# Substitutions in a nanobody against General stress protein 13

A phenylalanine on a surface loop marks this site on General stress protein 13 from Bacillales, alongside a strand histidine, a helix glutamate and a loop lysine. All structures and binding effects described here are computed rather than measured, and may be mistaken.

Target sequence: MSEYKVGDVVTGKVTGIQAYGAFVALDEHTQGLVHISEITHGFVKDIHDFLELEQEVKVRILDIDSEANKISLSIRATEENNHTTSKRNQHAMMEKKIMVSIH

Starting nanobody: QVQLQESGGGLVQAGGSLRLSCVASGRSISDDHNVWFRQAPGKERKFVAAIEGGSTDYAESVKGRFTISRDNAKNTVHLQMNSLKPEDTAVYYCHSYDSKYRDQYWGKGTQVTVSS

Numbering is sequential along each chain, not an antibody scheme. Each variant is made from, and compared with, the best design so far, called the parent.

## Y to H at position 97

Changing Y to H at position 97, in CDR3, gives a far poorer predicted binder. The tyrosine lies against target H35 and E38 and hydrogen-bonds to E38. The variant cannot be placed reliably, but histidine may be too short to make that bond.

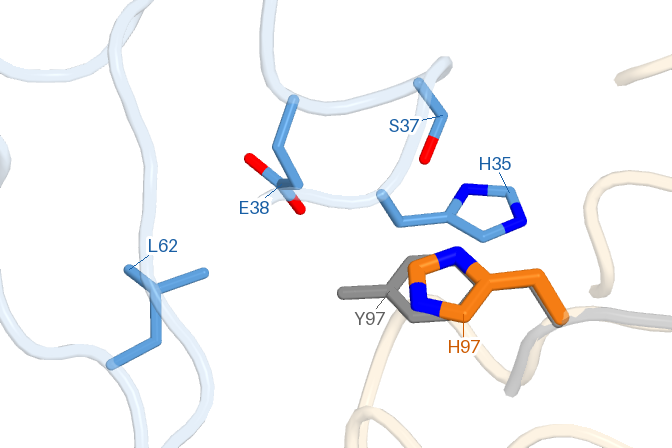
Y to H at position 97, overlaid on the parent's pose near target H35, S37 and E38, with the old side chain gray, the new orange and target residues blue. Here and below, any dashes link polar atoms that lie close in one sampled model; the text goes by what most predictions agree on, which may be fewer bonds.

## D to Y at position 57

In CDR2, D to Y at position 57 is predicted to be severely damaging. The aspartate touches target F43 and K45, whereas the variant has no dependable binding geometry. Losing a negative charge beside the lysine is a plausible cause.

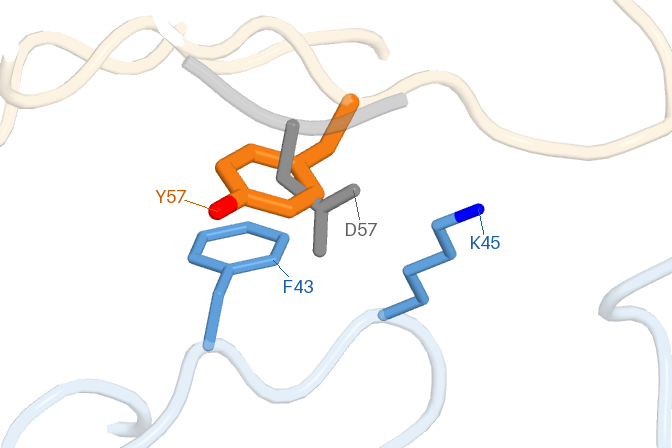
D to Y at position 57, with target F43 and K45.

## Y to R at position 58

The variant with Y to R at position 58 is a better predicted binder and becomes the parent. Either side chain at this CDR2 position only grazes target K45. Binder framework K63 no longer sits close to K45, so the benefit may come indirectly from reduced repulsion.

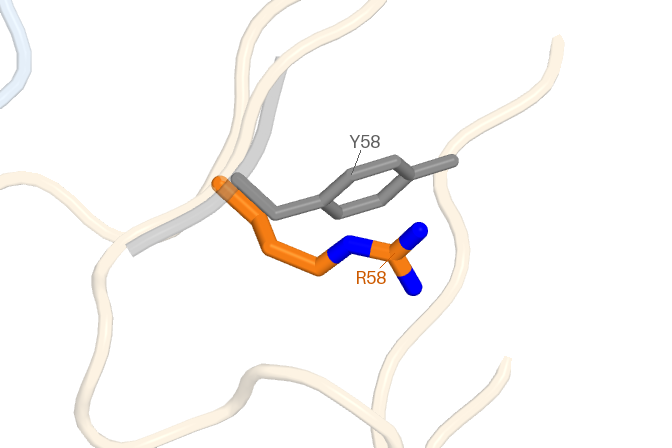
Y to R at position 58, with no target residue near enough to draw.

## Substitutions at positions 33, 50, 55 and 95

Combining H to Y at position 33, A to V at 50, S to V at 55 and H to N at 95 makes a much poorer predicted binder. In the parent, H33 of CDR1 and A50 and S55 of CDR2 surround target F43, while H95 of CDR3 hydrogen-bonds to target H35. The valines might crowd F43, or asparagine might lose the bond, but the modelled complex is uncertain and no substitution is isolated.

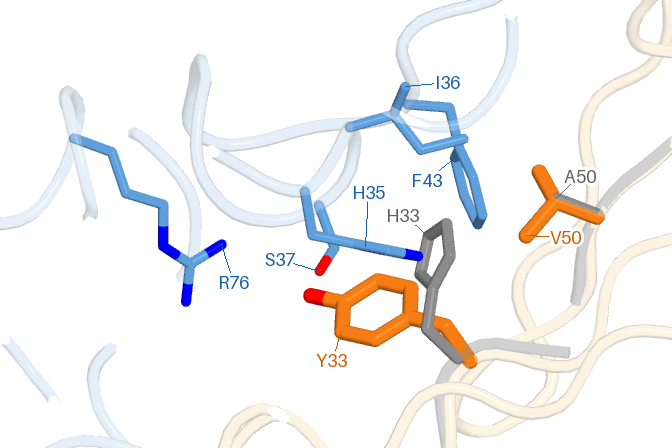
H to Y at position 33 and A to V at 50, overlaid on the parent's pose near target H35, I36, S37 and F43.

## Y to Q at position 97

Y to Q at position 97 is predicted to be highly damaging. In this parent the tyrosine rests on target H35, S37 and E38; the variant's contacts are unresolved. Glutamine can donate a hydrogen bond, which suggests that this ability alone cannot replace the ring.

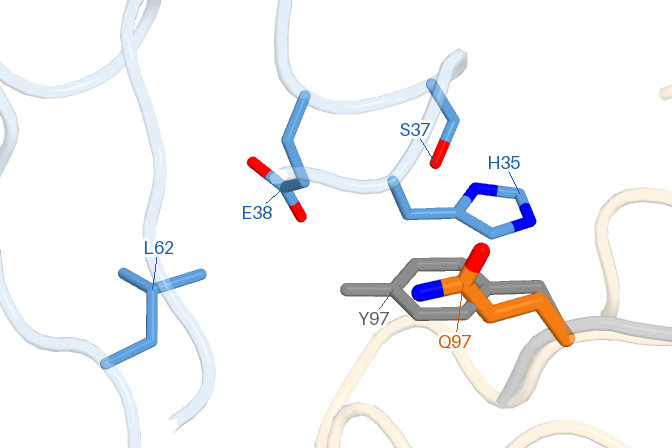
Y to Q at position 97, overlaid on the parent's pose near target H35, S37 and E38.

## Y to N at position 97

With Y to N at position 97, the nanobody is a far poorer predicted binder. No convincing complex forms in the model. The shorter amide probably lacks both the surface to cover target H35 and the reach to meet E38.

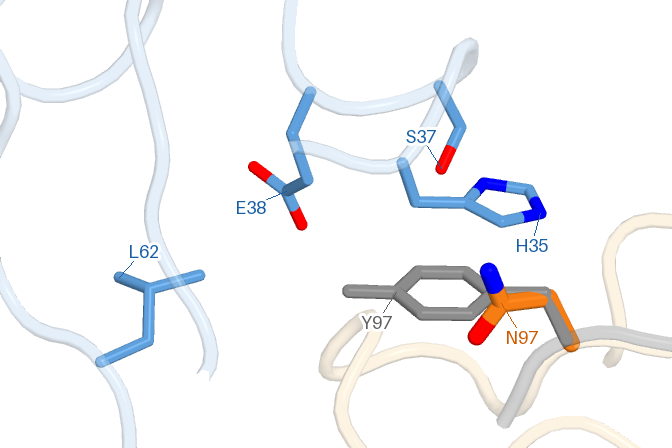
Y to N at position 97, overlaid on the parent's pose near target H35, S37 and E38.

## D to M at position 57

Substituting D to M at position 57 is predicted to be strongly damaging. Methionine could in principle suit target F43, yet the variant finds no reliable placement. Like tyrosine, it removes the charge that presumably complements target K45.

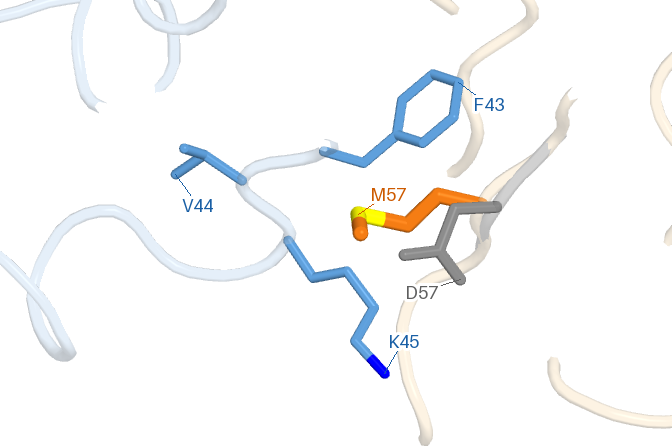
D to M at position 57, overlaid on the parent's pose near target F43, V44 and K45.

## R to H at position 102

R to H at position 102, in CDR3, yields a better predicted binder and is carried forward. Histidine keeps the arginine's contacts with target L62, D63 and S72 and adds a backbone hydrogen bond to S72. The salt bridge to target E38 disappears, as does that between binder D103 and target K70. A compact fit against the strand residues may outweigh these losses.

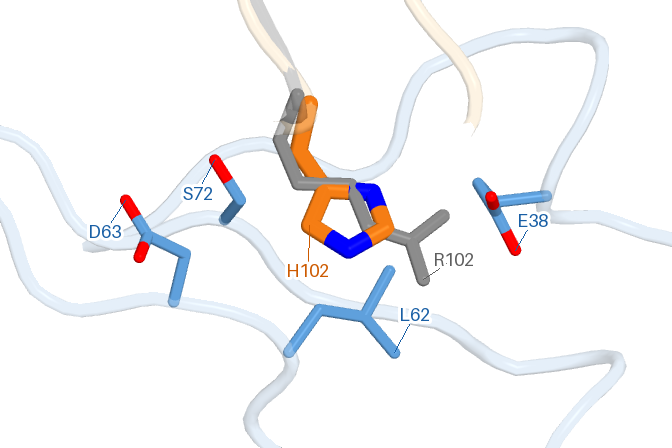
R to H at position 102, with target E38, L62, D63 and S72.

## Substitutions at positions 33, 55, 101 and 104

Together, H to Y at position 33, S to R at 55, Y to T at 101 and Q to M at 104 are predicted to be advantageous, and all enter the parent. Binder Y33 adds target H35 and I36 to the existing contacts with S37 and F43. In CDR3, M104 reaches beyond target H35 to Y20 and L33, whose nonpolar surfaces should suit methionine.

Position 55 still meets target F43, and position 101 still only brushes target D63. Binder D103 regains its salt bridge to target K70, while binder H102 loses contact with D63. The broader packing may explain the gain, but no single substitution can be credited.

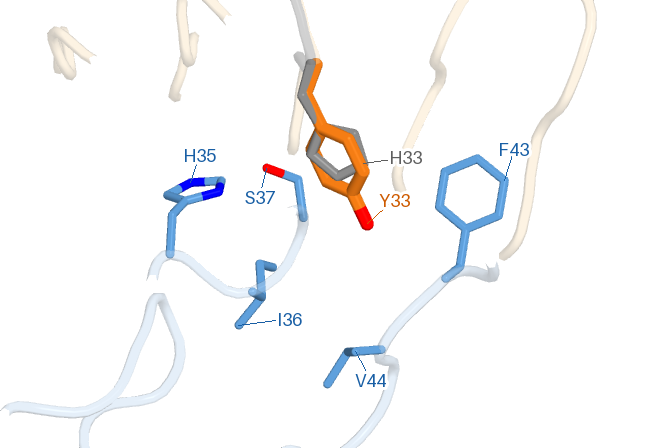
H to Y at position 33, with target H35, I36, S37 and F43.

## Substitutions at positions 33, 55, 102 and 104

A variant carrying Y to H at position 33, R to S at 55, H to K at 102 and M to Q at 104 is a poorer predicted binder. Position 33 gives up target H35 and I36, position 104 gives up target Y20 and L33, and the salt bridge to target K70 breaks. Binder S55 stays against target F43, and binder K102 touches target L62, D63 and S72. Reduced packing is a likely cause, though the lysine's effect cannot be separated from the reversions.

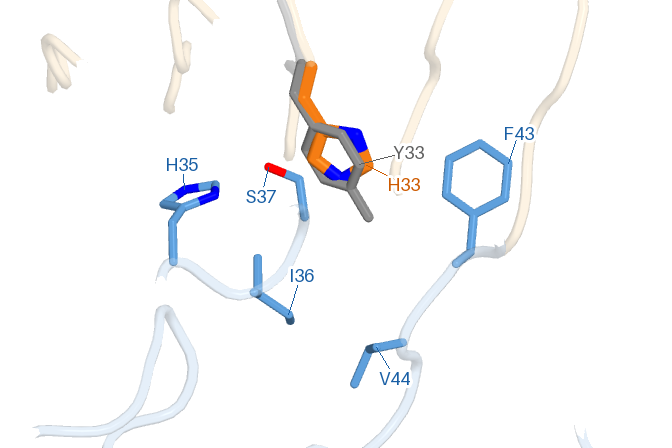
Y to H at position 33, with target H35, I36, S37 and F43.

## Y to E at position 33

Y to E at position 33 is predicted to be tolerated, with no clear change, so the parent keeps tyrosine. Glutamate loses target H35 and I36 but stays against F43 and hydrogen-bonds to S37. Either the new bond compensates, or the ring's extra packing contributes little.

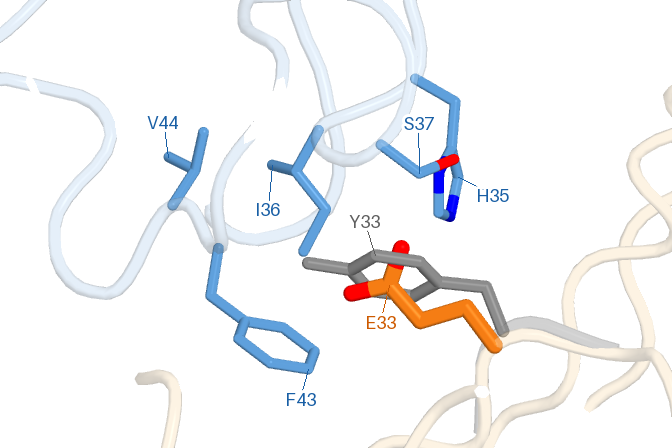
Y to E at position 33, with target H35, I36, S37 and F43.

## Substitutions at positions 55, 56, 57 and 97

The combination of R to K at position 55, T to S at 56, D to M at 57 and Y to D at 97 is predicted to be severely damaging. Binder D57 forms a salt bridge with target K45 in this parent, which methionine cannot do, and an aspartate at 97 could repel target E38. The variant's geometry is uncertain, although D to M alone is already strongly damaging in an earlier parent's prediction.

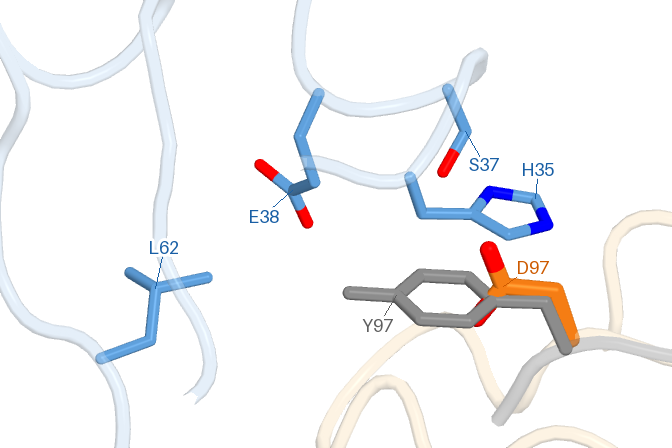
Y to D at position 97, overlaid on the parent's pose near target H35, S37 and E38.

## Y to W at position 97

Introducing Y to W at position 97 produces a poorer predicted binder. Tryptophan still lies against target H35 and hydrogen-bonds to S37, but loses E38. The setback is smaller than with histidine or the amides, suggesting that a large ring supplies part of what tyrosine offers.

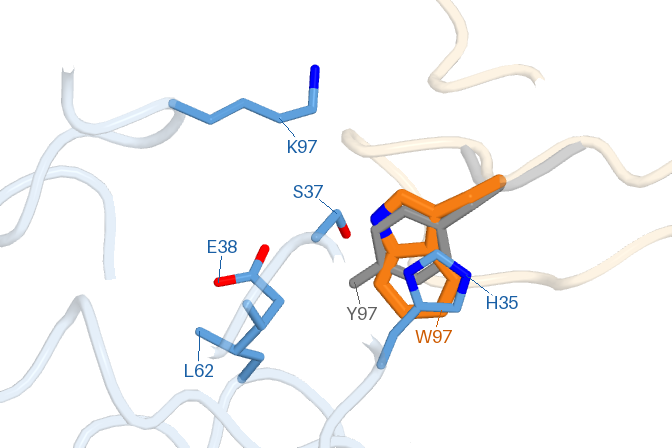
Y to W at position 97, with target H35, S37, E38 and L62.

## T to W at position 56

T to W at position 56 leaves predicted binding essentially unchanged and is not retained. Both residues at this CDR2 position make only marginal contact with target F43, so the added bulk apparently finds nothing to engage.

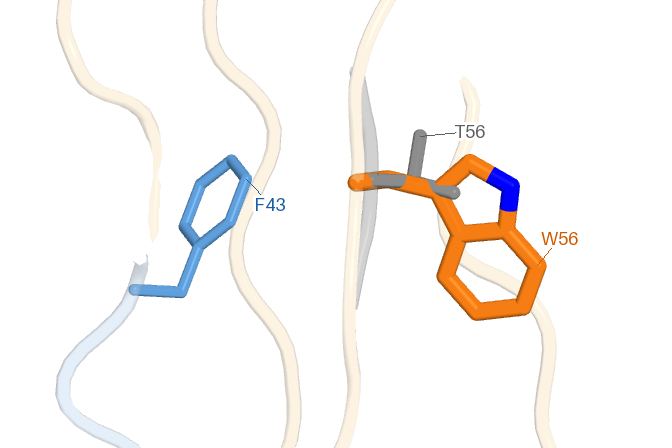
T to W at position 56, with target F43.

## Substitutions at positions 55, 58, 95 and 97

With R to L at position 55, R to K at 58, H to Q at 95 and Y to R at 97, the variant is a much poorer predicted binder. It replaces the side chains that hydrogen-bond to target H35 and E38, and no trustworthy arrangement emerges. Losing binder Y97 could be enough, judging from the single substitutions, so the effects of the other changes remain unknown.

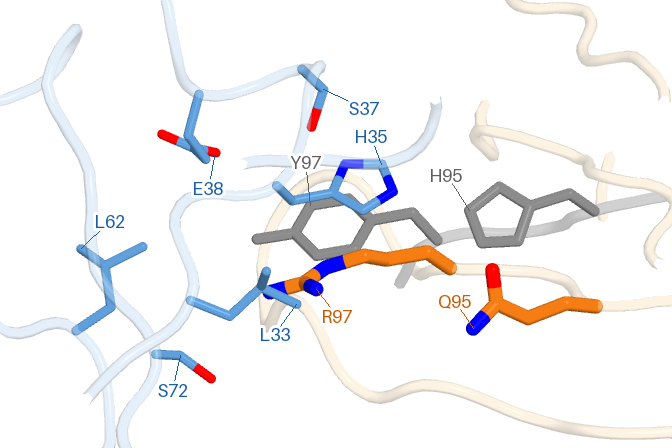
Y to R at position 97 and H to Q at 95, with target L33, H35, S37 and E38.

## D to Y at position 57 in the current parent

Made in the current parent, D to Y at position 57 is again predicted to be severely damaging. Tyrosine keeps target F43 but loses both packing and the salt bridge with K45. Binder Y33 also comes away from target H35, I36 and F43, suggesting that the aspartate helps hold the wider interface in register.

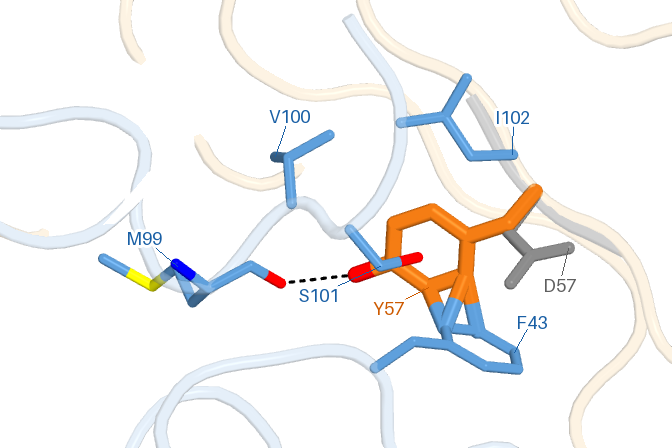
D to Y at position 57, with the parent overlaid on the variant's pose near target F43, M99, V100, S101 and I102.

## The resulting design and what the predictions favor

The best design carries H to Y at position 33, S to R at 55, Y to R at 58, Y to T at 101, R to H at 102 and Q to M at 104. It is a far better predicted binder than the starting nanobody, and its interface is modelled with confidence.

Final nanobody: QVQLQESGGGLVQAGGSLRLSCVASGRSISDDYNVWFRQAPGKERKFVAAIEGGRTDRAESVKGRFTISRDNAKNTVHLQMNSLKPEDTAVYYCHSYDSKTHDMYWGKGTQVTVSS

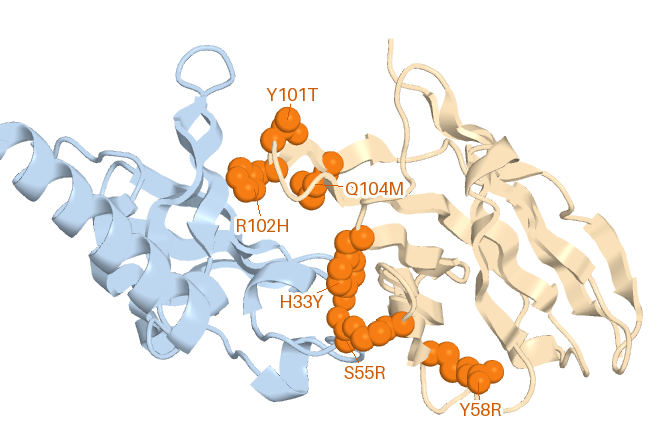
The final complex, with the target pale blue, the binder pale orange and side chains that differ from the start as orange spheres.

The predictions most clearly favor keeping two original binder residues. Position 97 calls for tyrosine, which covers target H35 and hydrogen-bonds to E38, and position 57 for aspartate, beside target F43 and K45. Binder H95, bonded to target H35, and the small A50, against F43, are prudent to keep, though neither is tested alone. The framework aromatics F37, W106 and F47, never varied, contact the loops bearing target Y20 and K45.

Around this core, the predictions favor arginine over tyrosine at 58 and histidine over arginine at 102. They also favor Y33, R55, T101 and M104 as a group, with methionine covering target Y20 and L33. Position 33 accepts glutamate as well, and added bulk at 56 brings no gain. The changes to avoid are replacing the tyrosine at 97, even with another aromatic residue, and trading the negative charge at 57 for a larger, uncharged side chain.